Designing a nanobody against a Streptomyces NIPSNAP family protein

The target is a NIPSNAP family protein from Streptomyces, or possibly one domain of it.

Target sequence: MITCVVEYTIDAAKIDAFERFAERWMTLVEEHGGTHHGYFLPAEGASDKALALFSFPSLAAYERYRELFGRHPDFVAADRIRDDSGCVLRYERTFMRPLLPRRD

The site combines a helical face, bearing Leu59, Tyr62, Glu63 and Arg66, with a strand that includes Tyr91 through Phe95 and a loop around Phe69. The binder is a nanobody of 118 residues, and both chains are numbered sequentially, without an antibody numbering scheme.

Starting nanobody: EVQLQASGGGLVQPGGSLRLSCAASGIIFSAMEFSWYRQAPGKQREVVATITSSSSAAYQDSVEGRFTISRDMAKNTVYLQMNSLKPEDTAVYFCNAFDESGRGGDYWGQGTQVTVSS

Modelled complex:
């Protein structure tokens, strides 16, 4: 199992658009083989940093999800929210091995 | 024009090592996510390793601990160091570059043959 950690630098003036983008993206991950652990938005400290965490059972599952970028209509629609608003200025994606609390 | 040129394949004995190289041009190298894929005869192409634009790597379970993906920003080159090679690693290996930054593309190199045989 691998976890994707995405660190965003956002335009704070466009937080509402970023939230719409994030809500769409959480659904896309869940529909396409992943488990989304949530977006974490600015509260105290830096006003332009956000974090997203989501996991896939394997690199192959991540790759099948990635192949939909720019092709699947729902992914394209979510990207339009980001691109039309300019809410994301920069991002970095890191793979990590998850150590998650037990849920059952 | 975007070009990805994979090289470094060859014939090697089981337990041996090879290093594959993928030289990239015509892209913003630092913004790309790179992957190595392989395809054995009669099988579907499969992802082997991926390195993010922040140099974070992930591996297919069957190669983790034996293969290492890396990149050299000065040479615009991605590497796959393959150690402890097994006959089941025999395949054509392809490099892939992926850019989701809004100027996106999904680019493929020509393959390089790796054969692990006695």
């Amino acid at each position: 199992m691998i976890t994707c950690v995405v660190e965003y630098t956002i335009d704070a003036a466009k937080i509402d658009a970023f939230e719409r983008f994030a809500e769409r993206w959480m659904t896309l991950v869940e529909e396409h083989g992943g488990t989304h652990h949530g977006y974490f938005l600015p509260a105290e400290g830096a006003s332009d940093k956000a974090l997203a965490l989501f996991s896939f059972p394997s690199l192959a599952a991540y790759e099948r999800y990635r192949e939909l970028f720019g092709r699947h209509p729902d992914f394209v629609a979510a990207d339009r929210i980001r691109d039309d608003s300019g809410c994301v200025l920069r991002y970095e994606r890191t793979f990590m091995r998850p150590l998650l609390p037990r849920r059952d | 024009e975007v070009q990805l040129q994979a090289s470094g394949g060859g014939l090697v004995q089981p337990g041996g090592s090879l290093r594959l190289s993928c030289a990239a041009s015509g892209i913003i190298f630092s913004a790309m996510e790179f992957s190595w894929y392989r395809q054995a005869p009669g099988k579907q192409r499969e992802v082997v390793a991926t390195i993010t634009s922040s140099s974070s790597a992930a591996y297919q379970d069957s190669v983790e601990g034996r293969f290492t993906i890396s990149r050299d920003m000065a040479k615009n080159t991605v590497y796959l160091q393959m150690n402890s090679l097994k006959p089941e690693d025999t395949a054509v290996y392809f490099c892939n570059a992926f850019d989701e930054s809004g100027r996106g593309g999904d680019y493929w190199g020509q393959g390089t043959q790796v054969t692990v045989s006695s």

All structures and binding outcomes here are computed predictions, and none has been measured. Each trial mutates the nanobody and is compared with the working design, the best so far, which is initially the starting sequence.

Thr50, in the nanobody's CDR2, rests against the target's Leu59 and Phe95. How does T50F fare? Predicted binding is sharply reduced, and the complex has no reliable modelled arrangement. Although the neighbors are hydrophobic, there is probably too little room for a ring.

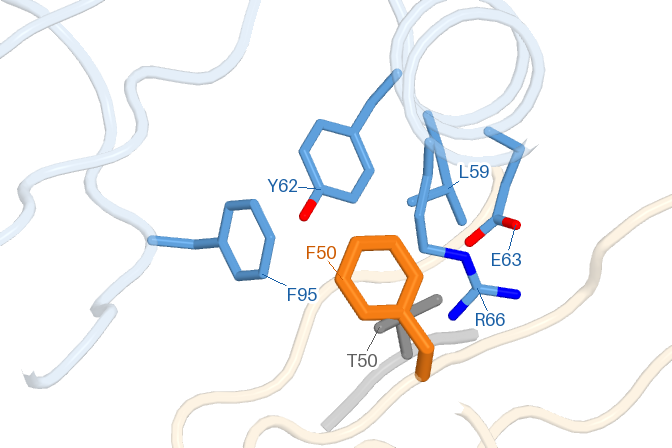
T50F near target Leu59, Tyr62, Glu63, Arg66 and Phe95, with the old side chain gray, the new one orange and target residues blue. Each close-up shows one of several predicted models, with close polar atoms joined by dashes; some don't hold up in repeat predictions, and the text doesn't count them.

Ser56 in CDR2 lies against target Thr94 and hydrogen bonds to the backbone of Phe95. What does S56A do? Predicted binding is greatly reduced. Alanine still meets Thr94, but the hydrogen bond is gone, which suggests that the hydroxyl helps fasten CDR2 to the strand.

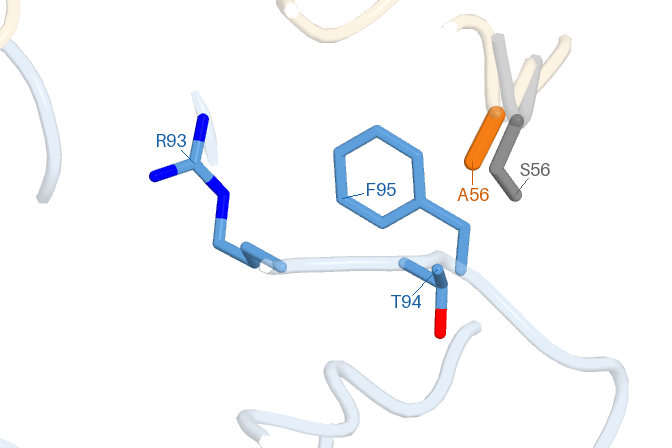
S56A beside target Arg93, Thr94 and Phe95.

CDR2's Thr52 hydrogen bonds to the target's Arg93 backbone and touches Arg93 and Phe95, while CDR3's Phe98 lies against Arg66 and Phe69. What follows from T52S+F98Y? Predicted binding is reduced. Both positions keep their partners, and nanobody Ser54 even adds a hydrogen bond to target Thr94. The contacts do not explain the loss, and neither mutation can be singled out.

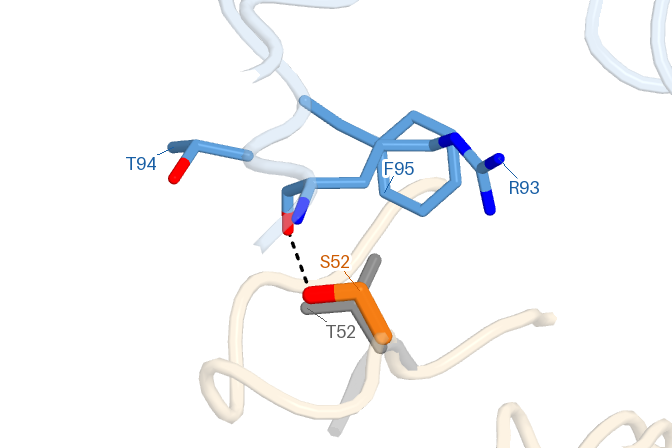
T52S with target Arg93, Thr94 and Phe95.

What happens with S56T, which adds a methyl group to the serine that meets target Thr94 and the Phe95 backbone? Predicted binding is reduced. Threonine preserves both interactions, nanobody Ser54 bonds to Thr94, and nanobody Ala58 reaches target Ile2. Nothing in these contacts accounts for the decline.

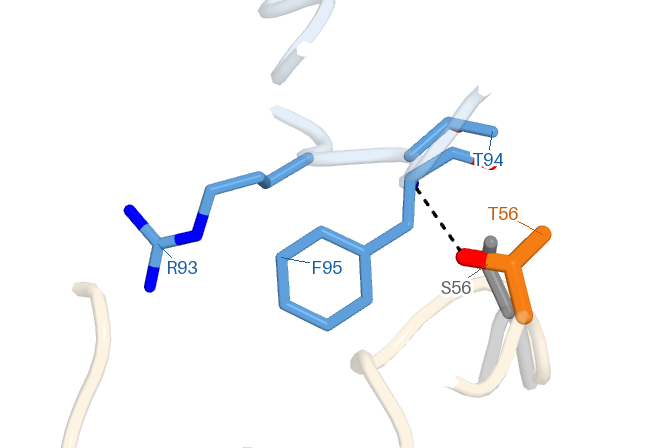
S56T next to target Arg93, Thr94 and Phe95.

Glu33 in CDR1 forms salt bridges with target Arg66 and Arg93, and both touches and hydrogen bonds to Tyr62. What is the effect of E33R? Predicted binding is heavily reduced, with no trustworthy placement of the nanobody. Putting a positive charge between these arginines probably replaces attraction with repulsion.

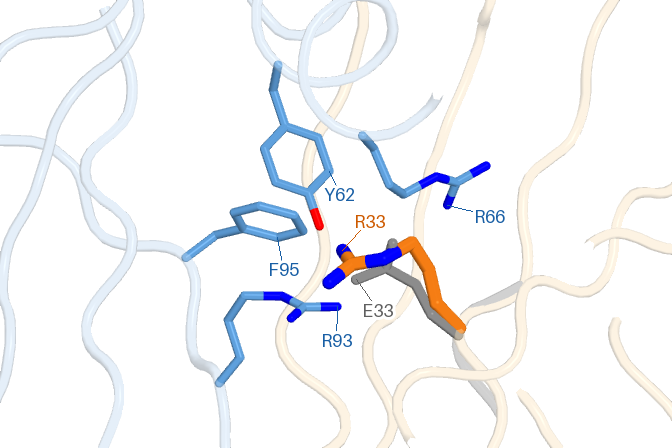
E33R overlaid on the earlier pose, with target Tyr62, Arg66, Arg93 and Phe95.

How does S56I compare with the serine that contacts target Thr94 and bonds to the Phe95 backbone? Predicted binding is far reduced, and the modelled complex is uncertain. Like alanine, isoleucine has no hydroxyl to offer that backbone, and its bulk may add to the problem.

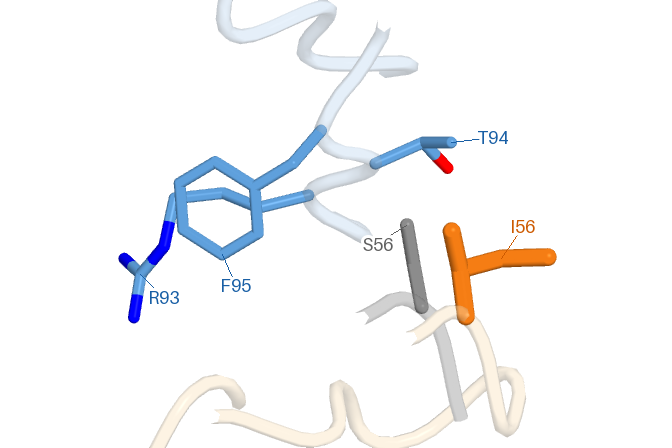
S56I alongside target Arg93, Thr94 and Phe95.

Neither Ala31 in CDR1 nor Ser55 in CDR2 makes lasting contact with the target. What comes of A31L+S55D? Predicted binding is essentially unchanged, and the pair is not kept. The new side chains also stay clear of the target, which probably explains the tolerance, although nanobody Ser54 loses its hydrogen bond to the Arg93 backbone.

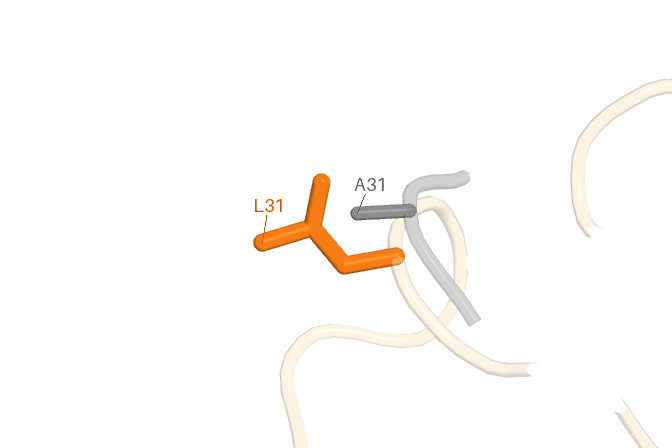
A31L, with no target residue near enough to draw.

What does T50R do in place of the threonine lying against target Leu59 and Phe95? Predicted binding is strongly reduced, and no dependable pose emerges. As with phenylalanine, crowding is a likely cause, and the positive charge would also sit near the target's Arg66.

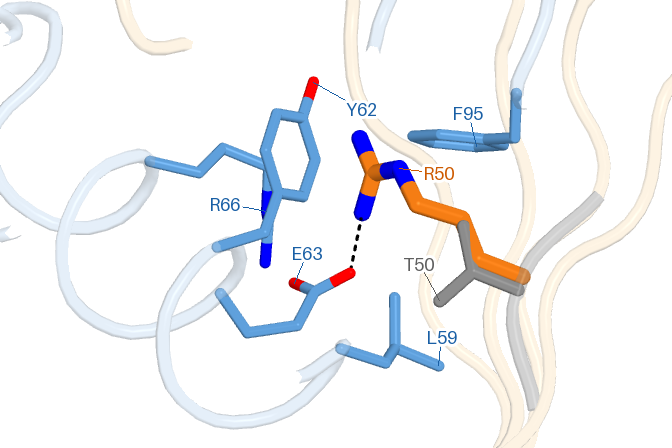
T50R among target Leu59, Tyr62, Glu63, Arg66 and Phe95.

Thr52 bonds to the target's Arg93 backbone and touches Arg93 and Phe95, while Ala57, also in CDR2, only grazes Phe95. How does T52P+A57T turn out? Predicted binding is reduced. Proline keeps the packing but loses the hydrogen bond, Thr57 remains peripheral, and nanobody Ser54 gains a bond to Thr94. The lost bond may contribute, but neither mutation is isolated, and the earlier Ser52 variant declined with that bond intact.

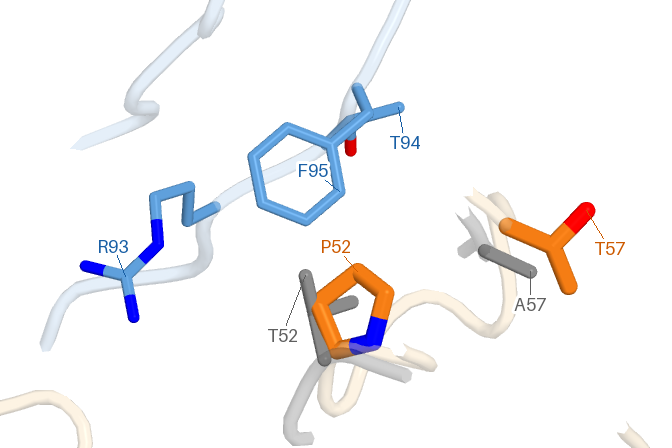
T52P+A57T beside target Arg93, Thr94 and Phe95.

Ala58 in CDR2 sits against target Phe95, and Asp106 in CDR3 forms a salt bridge with Arg71. What results from A58R+D106E? Predicted binding is severely reduced, and the nanobody cannot be placed reliably. Arginine may be too long for the space beside Phe95, or glutamate may disturb the salt bridge; the pair cannot distinguish these explanations.

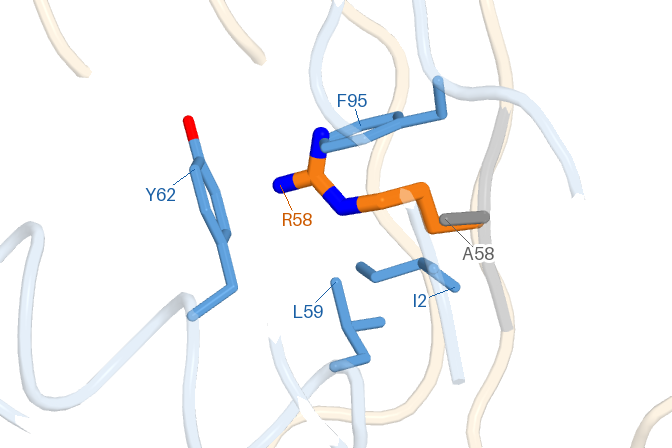
A58R overlaid on the earlier pose, with target Ile2, Leu59, Tyr62 and Phe95.

What about A58Y, which puts a ring where alanine meets target Phe95? Predicted binding is again greatly reduced, without a credible pose. This mutation stands alone, so it gives firmer grounds for inferring that position 58 has little spare room.

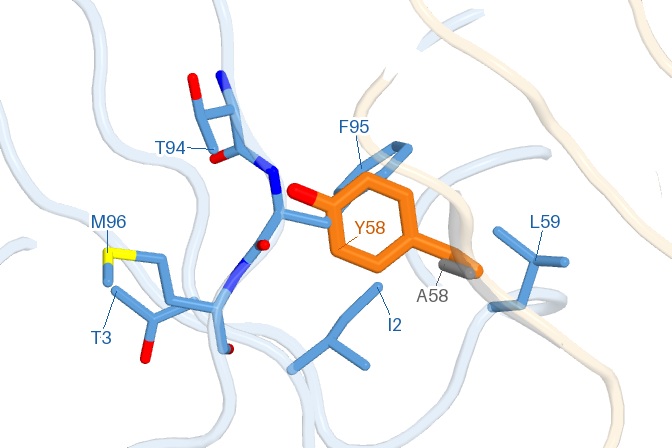
A58Y overlaid on the earlier pose, with target Ile2, Thr3, Leu59, Thr94, Phe95 and Met96.

How does T50E affect the spot where threonine touches target Leu59 and Phe95? Predicted binding is reduced. Glutamate keeps those contacts, reaches Tyr62 and forms a salt bridge with Arg66, but it also approaches the negative Glu63. Repulsion and the cost of burying a charge may outweigh the gains. Every larger replacement tried here does worse than threonine, consistent with a confined space.

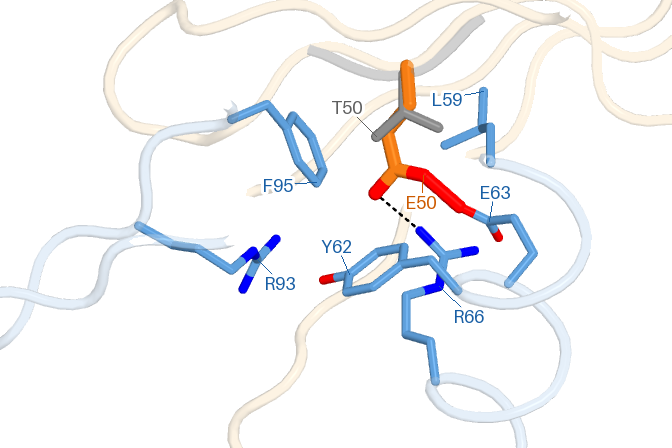
T50E surrounded by target Leu59, Tyr62, Glu63, Arg66, Arg93 and Phe95.

Ser101 in CDR3 only brushes target Tyr91. What does S101M bring? Predicted binding is improved, and this variant becomes the working design. Methionine lies against Arg82 and Tyr91, and its backbone hydrogen bonds to both. Its long, flexible side chain probably covers surface that serine cannot reach, including the tyrosine ring and the nonpolar stem of the arginine.

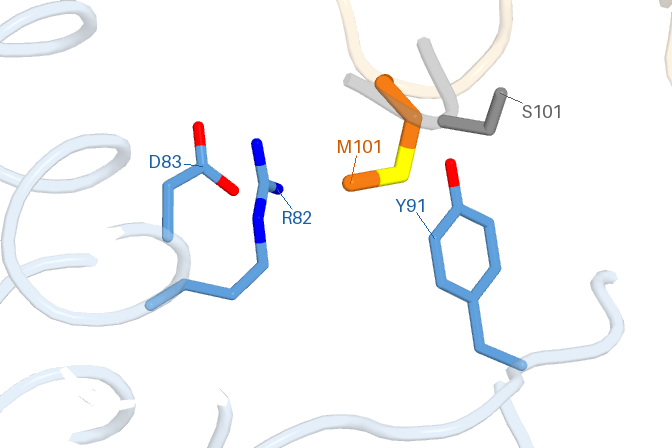
S101M with target Arg82, Asp83 and Tyr91.

Ser56 meets target Thr94 and the Phe95 backbone, while Gly102 in CDR3 lightly touches Phe69 and Gly70. How does S56T+G102Y fare? Predicted binding is improved, and both mutations join S101M in the working design. Thr56 keeps serine's interactions and also presses on Phe95, while Tyr102 has no lasting target contact.

Elsewhere, nanobody Asp99 bonds to target Tyr91, Glu100 meets Phe69 and Ala58 meets Leu59, while Met101 loses its backbone hydrogen bonds and Val47 leaves Ala60. Replacing glycine may reshape CDR3, but credit cannot be assigned to either mutation. S56T alone reduced predicted binding in the starting design, so its value may depend on context.

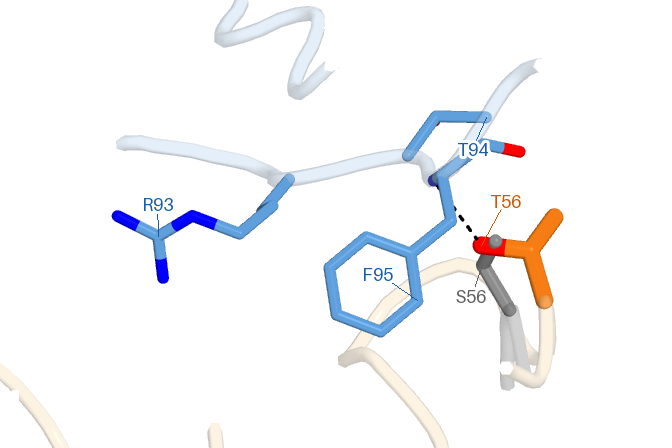
S56T shown with target Arg93, Thr94 and Phe95.

Ser53 in CDR2 makes only glancing contact with target Glu92 and Arg93. What does S53Q change? Predicted binding is improved, and the mutation is carried into the working design. Glutamine lies along Tyr91 and Glu92 and hydrogen bonds to Tyr91 and the Arg93 backbone. Its extra length likely brings a polar amide within reach of partners on the strand.

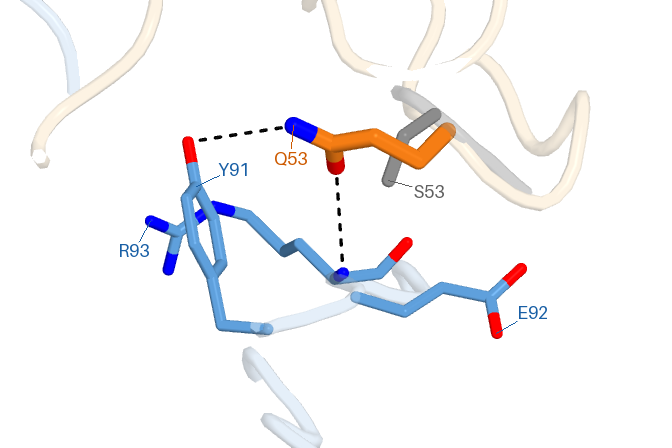
S53Q near target Tyr91, Glu92 and Arg93.

Gly104 in CDR3 just skims target Gly70. What follows from G104T? Predicted binding is greatly reduced. Threonine finds no stable partner, and nanobody Met101 loses contact with target Arg82, although Arg103 reaches Asp79 and Val47 regains Ala60. A side chain that branches close to the backbone may shift the loop unfavorably.

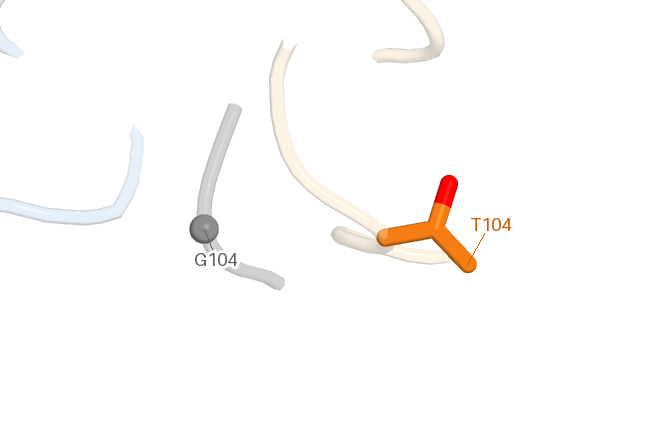
G104T, with the earlier nanobody overlaid on the new pose and no target residue near enough to draw.

Gln53 touches target Tyr91 and Glu92 and bonds to Tyr91 and the Arg93 backbone. How does Q53V compare? Predicted binding is sharply reduced. Valine retains only the Glu92 contact. Nanobody Thr56, Glu100 and Met101 also lose packing against target Phe95, Phe69 and Val88, respectively, while Val47 gains Ala60 and Glu100 gains Arg93. Together with the serine comparison, this suggests that position 53 needs both reach and polarity.

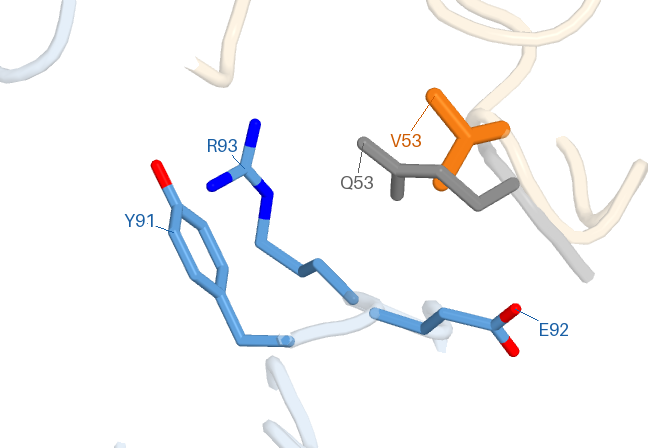
Q53V beside target Tyr91, Glu92 and Arg93.

What happens when G104Y replaces the glycine that skims target Gly70? Predicted binding is about unchanged, so the working design keeps glycine. Tyrosine rests against target Asp79, a contact that may offset the cost of restricting the loop. Bulk alone therefore seems unlikely to explain the threonine result.

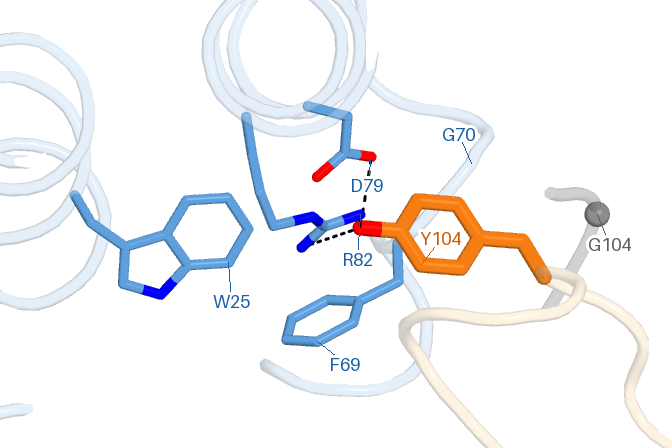
G104Y with target Trp25, Phe69, Gly70, Asp79 and Arg82.

And what does G104M do at that same light contact with target Gly70? Predicted binding is reduced. Like threonine, methionine makes no sustained contact with the target. Giving up glycine's flexibility may carry a penalty that only tyrosine repays among these variants, though the contacts alone cannot establish this.

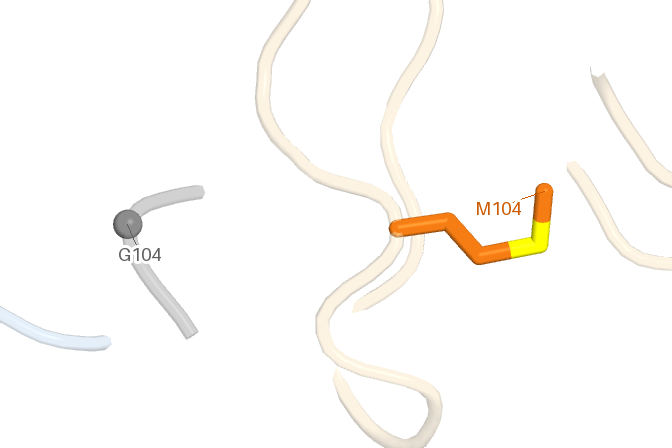
G104M, with the earlier nanobody overlaid on the new pose and no target residue close enough to show.

The best design overall carries S53Q+S56T+S101M+G102Y. Its predicted binding is greatly improved over the start, and its interface is modelled with confidence.

Final nanobody: EVQLQASGGGLVQPGGSLRLSCAASGIIFSAMEFSWYRQAPGKQREVVATITQSSTAAYQDSVEGRFTISRDMAKNTVYLQMNSLKPEDTAVYFCNAFDEMYRGGDYWGQGTQVTVSS

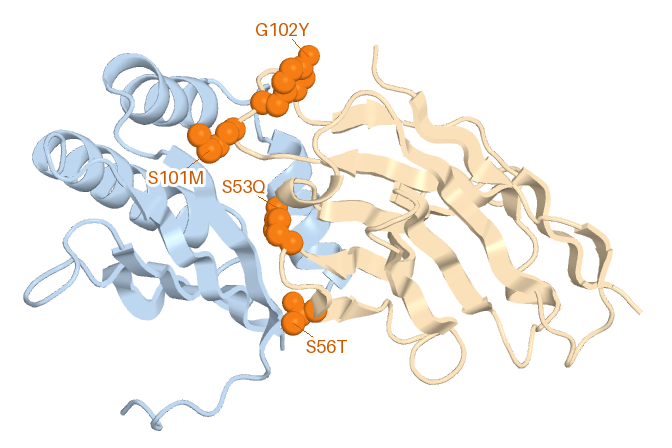
The final complex, with the target pale blue, the nanobody pale orange and side chains that differ from the start as orange spheres.

On the target's helical face, the predictions favor an acidic residue at nanobody position 33, paired with Arg66 and Arg93. Nanobody Ser35, Tyr37 and Asn96 also hydrogen bond to Arg66, and Val47 and Phe98 provide packing, though none of these is tested alone. Near target Leu59 and Phe95, small side chains are preferred: threonine at position 50 and alanine at 58.

Along the strand, the predictions favor hydrogen bonding from CDR2, with Thr52 retained, a long polar glutamine at 53 and a small hydroxyl-bearing residue at 56. Threonine at 56 is supported only in the company of Met101 and Tyr102. In CDR3, Glu100 pairs with target Arg93, and position 101 benefits from a long nonpolar side chain, with methionine finally covering Arg82, Val88, Arg90 and Tyr91. Glycine suits position 104, where tyrosine is tolerated.

The changes to avoid, according to these predictions, are a positive charge at 33, larger side chains at 50 or 58, loss of the hydroxyl at 56, a short hydrophobic residue at 53, and threonine or methionine at 104.